# An antibody Fv against a ribosome hibernation promoting factor

Our target is a ribosome hibernation promoting factor from Myxococcota: MEIQHTAKDFELTDAIRGYAEEKFGKACSQLDGFSGIRLHLTYEQIGHSNHGDNQGCTAILFVPNSEPLKAEEATSDLYATIDAAAKDIERQVRRYREKHIERQQRGG

Our starting binder is an antibody Fv: VH: EVQLVESGGGLVQPGGSLRLSCAASGFTSNRNRIHWVRQAPGKGLEWVASIYLGNGNTYYADSVKGRFTISADTSKNTAYLQMNSLRAEDTAVYYCAREGDVKENALKTYWGQGTLVTVSS VL: DIQMTQSPSSLSASVGDRVTITCRASQSIGWDLAWYQQKPGKAPKLLIYSGNYRASGVPSRFSGSRSGTDFTLTISSLQPEDFATYYCQQLYNDPYLTFGQGTKVEIK

Heavy-chain residues carry the prefix H:, light-chain residues L:, and target residues none. Numbering runs sequentially along each chain. Every structure and outcome here comes from a prediction model, so real binding may differ.

The site spans several strands and their loops. The light chain faces E2, Q4 and R38, while CDR-H3 lies over H40, I60 and F62, close to K70 and E72. CDR-H1 and CDR-H2 reach toward K8, D9 and the stretch from E44 to H48. At each step, we edit the best design so far, the parent, and compare the two.

## The heavy chain across the strands

Step 1 is H:Y59→R + H:L107→W. The tyrosine hydrogen-bonds to D9, and the leucine packs against H40, I60 and F62. With these edits in place, the binder appears to underperform the parent badly. The model cannot place it confidently, so we have no new contacts to read. Tryptophan may be too bulky for the leucine's spot, though the arginine could also be responsible.

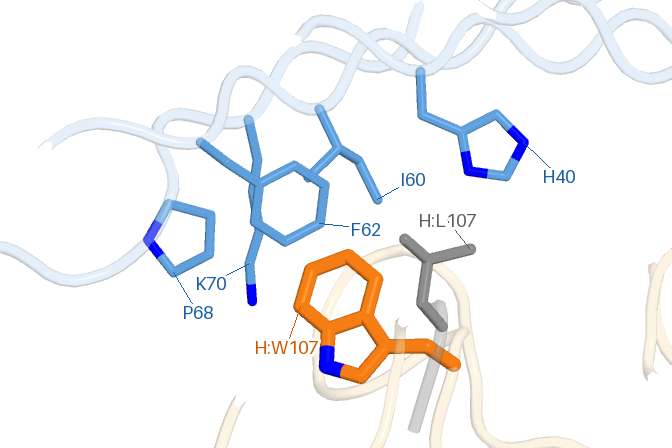
H:L107→W beside target H40, I60 and F62, with the old side chain gray, the new one orange and target residues blue. Dashes in these pictures mark polar contacts in a single prediction; the text follows the consensus of the predictions, so the two can differ.

Step 2 is H:S29→D + H:R31→I. The serine only grazes E72, while the arginine forms salt bridges with E44 and E72 and packs against I46. Under this pair, predicted binding is worse, and no reliable pose emerges. Removing a positive charge and adding a negative one probably suits this acidic patch poorly.

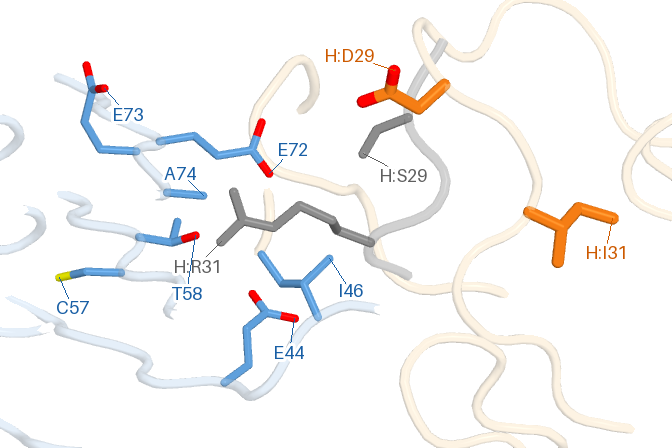
H:S29→D + H:R31→I, overlaid on the parent's pose near E44, I46 and E72.

Step 3 is H:R33→F + H:V102→I + L:S50→D. H:R33 sits near the like-charged K8, H:V102 rests on T58, K70 and E72, and L:S50 hydrogen-bonds to R38. Against the parent, this trio likely loses heavily on binding. With three edits and an uncertain pose, we cannot locate the damage.

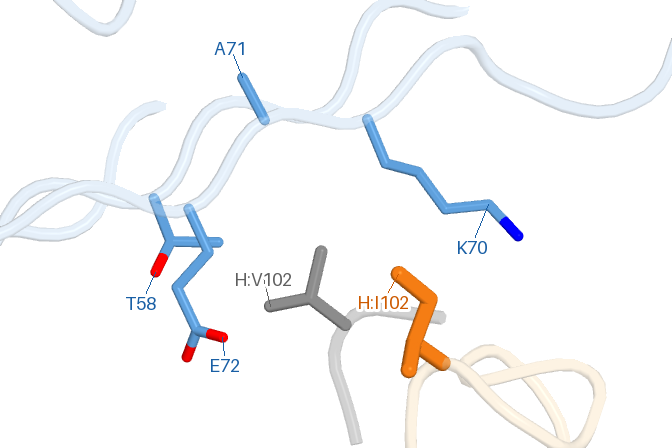
H:V102→I, overlaid on the parent's pose beside T58, K70 and E72.

Step 4 is H:R33→Y alone, again replacing the arginine next to K8. For this edit, computed binding is much lower, and the model settles on no convincing pose. You might expect that removing a repulsion would help, so the parent's contacts do not explain this result.

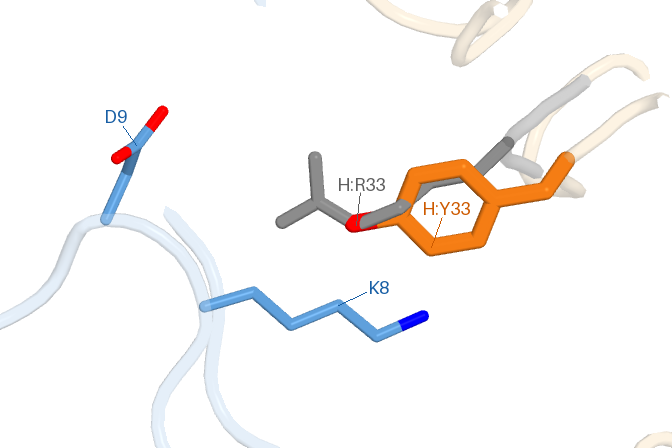
H:R33→Y beside K8 and D9.

Step 5 is H:L107→Q, back at the leucine covering H40, I60 and F62. Against the parent, the variant loses by a wide margin on predicted affinity. Its pose is unreliable, but this time the edit stands alone. Glutamine is similar in size and polar, which suggests that this largely hydrophobic patch needs a nonpolar partner.

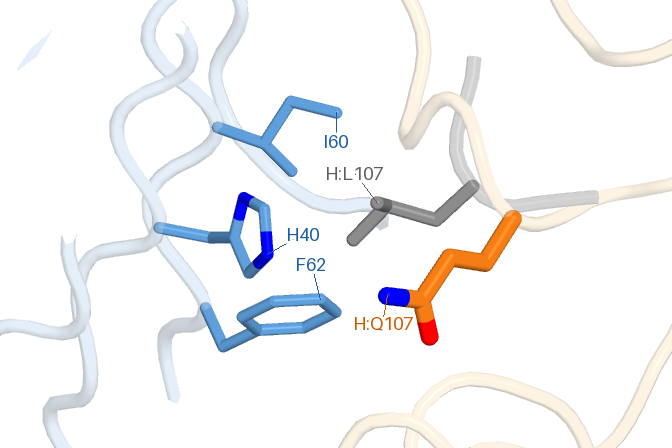
H:L107→Q, overlaid on the parent's pose against H40, I60 and F62.

Step 6 is H:N105→D + L:L97→W. The asparagine brushes I60, P68 and K70, and the leucine has no consistent contact with the target. With this pair in place, the model has the binder outbinding the parent, so we keep both edits. The aspartate just reaches K70, and the tryptophan still makes no lasting contact. Attraction to the lysine or firmer packing within the Fv could help, but the contacts establish neither.

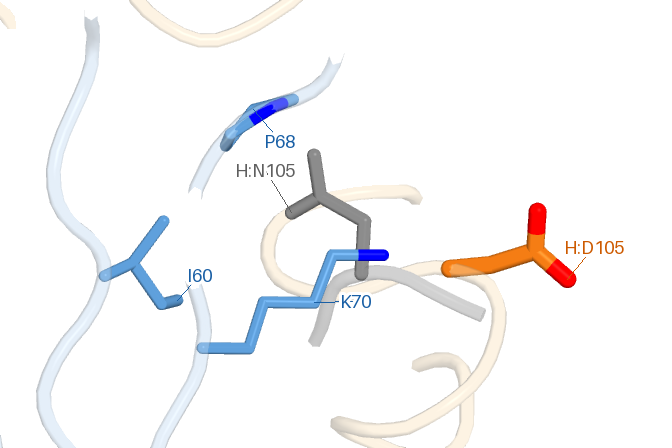
H:N105→D near I60, P68 and K70.

## The loops around D9 and G47

Step 7 is H:G54→S + L:P95→R. The glycine shares a backbone hydrogen bond with G47, and the proline makes no regular target contact. Under these edits, predicted binding is better, and the variant becomes the parent. The serine preserves the G47 bond, while L:R95 forms a salt bridge with D9. L:D94 now engages K8 and the D9 backbone, and H:A106 packs against K70. The new charge pair is a plausible cause, although neither edit is tested alone.

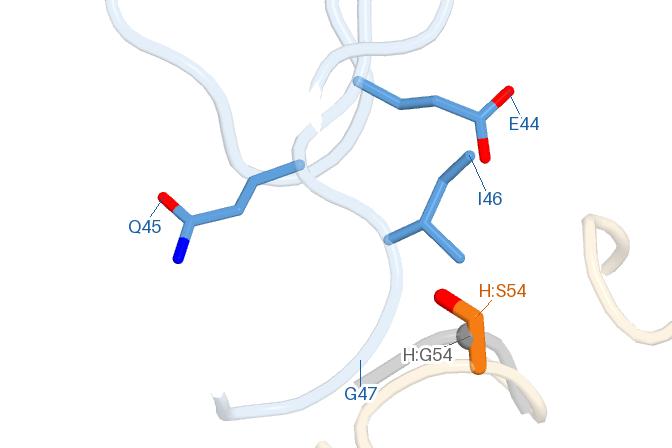
H:G54→S beside E44, Q45, I46 and G47.

Step 8 is H:S29→F + H:R33→Y + L:R54→L. H:S29 skims E72, H:R33 now has a salt bridge with D9, and L:R54 has no stable target contact. Against the parent, the trio likely wins on binding, and all three carry forward. H:Y33 packs against K8 and hydrogen-bonds to D9, including its backbone, while the other two new residues make no persistent contact. H:N30 gains a backbone bond to G47, though H:R31 loses some contacts.

Remember that the same tyrosine fares very poorly in step 4. Perhaps L:R95 now supplies the charge that D9 needs, freeing this position for an aromatic ring, but the accompanying edits could matter too.

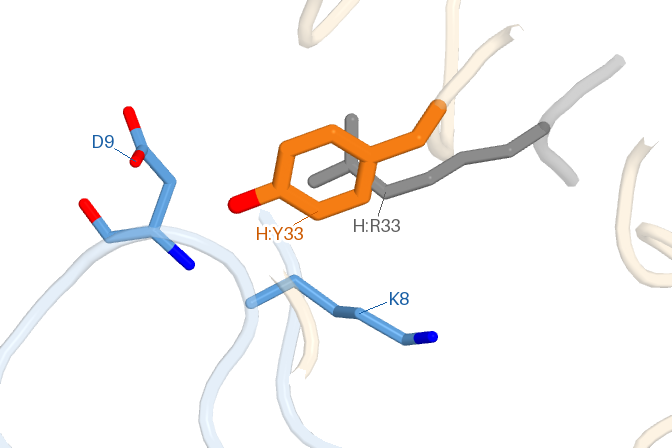
H:R33→Y next to K8 and D9.

## Both chains around the site

Step 9 is L:W31→E + L:Y49→R. The tryptophan hydrogen-bonds to E2 and Q4 and packs against R38, while the tyrosine lightly touches F62 and P68. For this pair, modelled binding is far lower, with no trustworthy pose. Glutamate gives up the broad ring and puts a negative charge near E2, and arginine brings charge toward a nonpolar patch. Either could be costly.

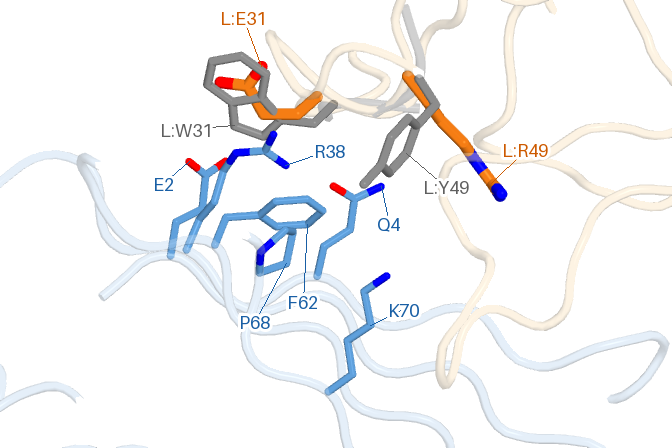
L:W31→E + L:Y49→R, overlaid on the parent's pose near E2, Q4, R38, F62 and P68.

Step 10 is H:S54→R + L:D32→E. In this parent, the serine hydrogen-bonds to the Q45 backbone, and the aspartate to Q4 and H40. Against the parent, the variant loses substantially on computed affinity. H:R54 packs against I46 instead, while L:E32 trades its old bonds for packing and a bond to T6. The H:N30 bond to G47 also disappears. Both longer side chains seem to disturb closely spaced polar contacts, and gains in CDR-H3 do not compensate.

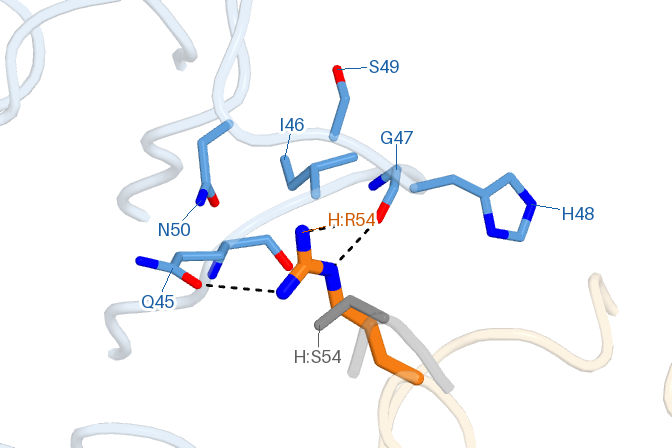
H:S54→R along the target stretch from Q45 to N50.

Step 11 is H:N32→R + H:E104→D + L:D94→S. H:N32 hydrogen-bonds to K8, and H:E104 uses its backbone to bond to K70. L:D94 packs against K8 and bonds to the D9 backbone, despite sharing that residue's charge. With these edits in place, the binder is expected to underperform the parent. Neither new heavy-chain residue holds a contact, and the serine only grazes T6. H:Y33 also loses its packing on K8, so a looser hold on that loop may explain the drop.

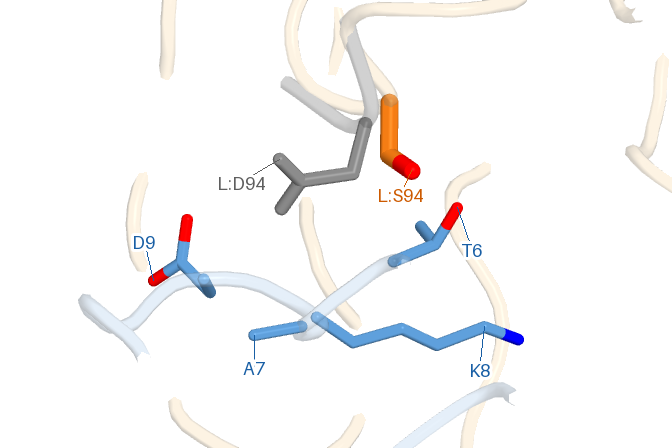
L:D94→S near T6, A7, K8 and D9.

Step 12 is H:Y33→R + H:S54→F. The tyrosine engages K8 and D9, and the serine bonds to the Q45 backbone. Under this pair, predicted binding is much worse. The restored arginine hardly reaches D9, while the phenylalanine packs against Q45 and G47. H:N30 and H:Y52 lose their bonds to that same stretch of backbone. Bulk at H:54 may displace the loop, as in step 10, but we cannot separate that from losing the tyrosine.

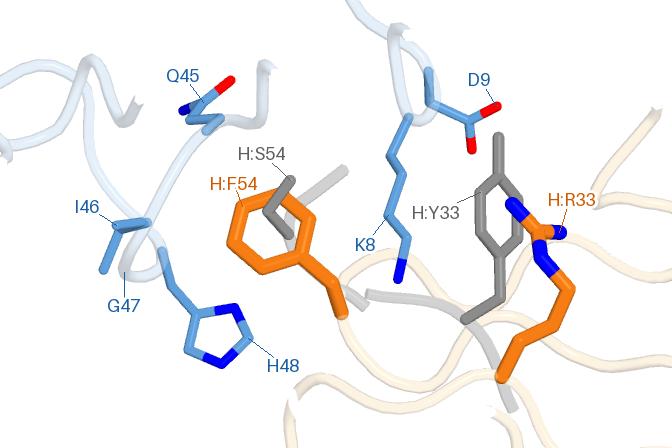
H:Y33→R + H:S54→F near K8, D9 and Q45 through H48.

Step 13 is L:Y53→M. The tyrosine packs against F62 and P68 and hydrogen-bonds to the V63 backbone. Against the parent, this edit likely wins on binding, and we keep it. Methionine retains the packing without the hydrogen bond, and H:E104 ends up near the like-charged E72. These contacts do not account for a gain, though a flexible nonpolar side chain may simply fit the patch better.

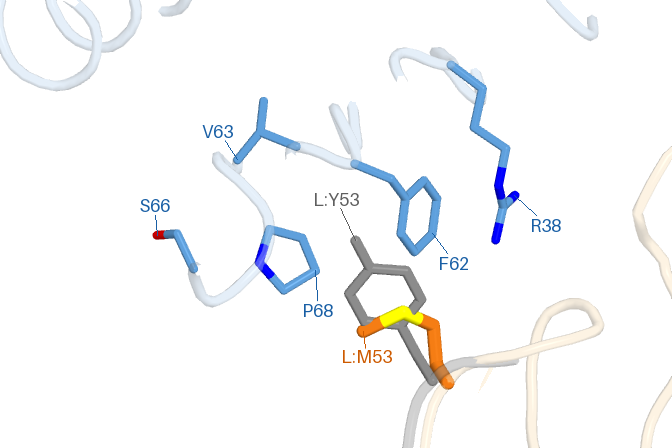
L:Y53→M beside F62, V63 and P68.

Step 14 is H:R31→P + L:Y92→K. The arginine bridges E44 and E72 and leans on I46, while the tyrosine brushes Q4. For this pair, predicted binding is lower. Proline barely reaches E44, lysine only skims Q4 and H5, and H:N30 lets go of G47. L:D94 gains a salt bridge with K8, apparently too little to compensate. As in step 2, losing the arginine's charge is a reasonable suspect.

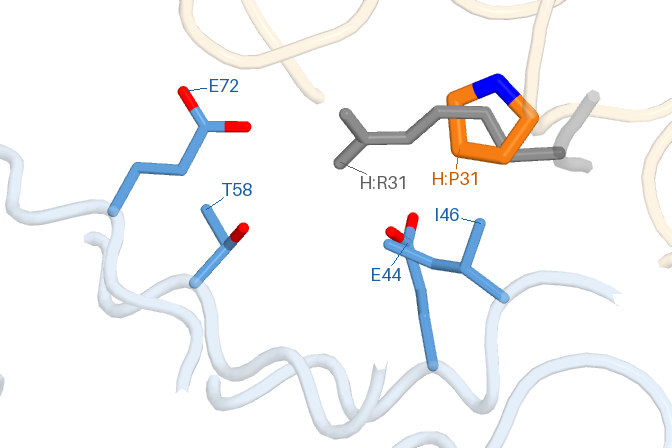
H:R31→P near E44, I46, T58 and E72.

Step 15 is H:S54→D + H:N55→D + L:Y92→H. The serine bonds to the Q45 backbone and to H48, the asparagine bonds to D9, and the tyrosine touches Q4 lightly. Against the parent, the variant loses badly on predicted affinity, and its pose is uncertain. Aspartate side chains normally cannot donate hydrogen bonds, and the one at H:55 would probably repel D9.

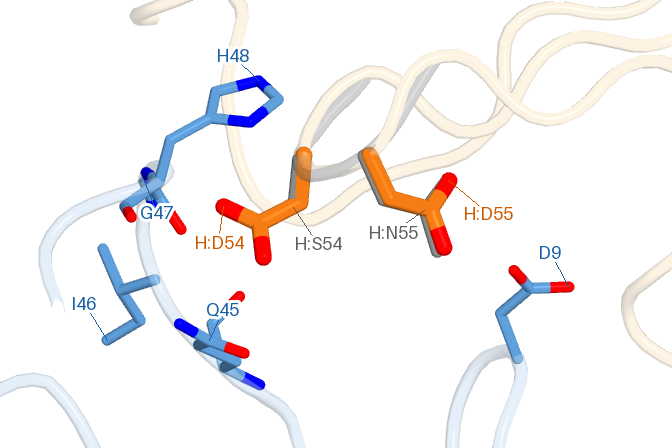
H:S54→D + H:N55→D, overlaid on the parent's pose near D9 and Q45 through H48.

## The whole interface

The best design comes from step 13, with a confidently modelled interface and far better predicted binding than the start. It carries H:S29→F + H:R33→Y + H:G54→S + H:N105→D + L:Y53→M + L:R54→L + L:P95→R + L:L97→W.

Its sequence is: VH: EVQLVESGGGLVQPGGSLRLSCAASGFTFNRNYIHWVRQAPGKGLEWVASIYLSNGNTYYADSVKGRFTISADTSKNTAYLQMNSLRAEDTAVYYCAREGDVKEDALKTYWGQGTLVTVSS VL: DIQMTQSPSSLSASVGDRVTITCRASQSIGWDLAWYQQKPGKAPKLLIYSGNMLASGVPSRFSGSRSGTDFTLTISSLQPEDFATYYCQQLYNDRYWTFGQGTKVEIK

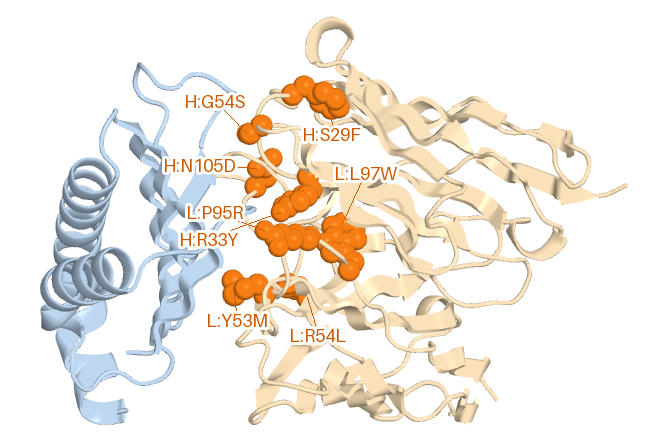
The final complex, with the target pale blue, the binder pale orange and side chains that differ from the start as orange spheres.

So what does this target want? On the strands, the predictions favor moderately sized nonpolar side chains: H:L107 over H40, I60 and F62, and L:M53 against F62 and P68. These are the preferences that single edits support most directly.

Elsewhere, the evidence comes mostly from combined edits. The predictions favor a positive H:R31 between E44 and E72, and a small H:S54 beside the Q45–H48 backbone. At K8 and D9, they favor charge partners at H:E99 and L:R95, supported by hydrogen bonds from H:N32, H:N55, H:Y59 and L:D94. H:Y33 belongs in that network, but fares very poorly when added alone to the starting design. Near E2, Q4 and R38, they favor keeping the broad ring of L:W31 and the short reach of L:D32.

They argue against a polar side chain at H:107 and, less firmly, against bulk at H:54 or H:107, giving up the charge at H:31, and adding acids beside E2, D9 or E72.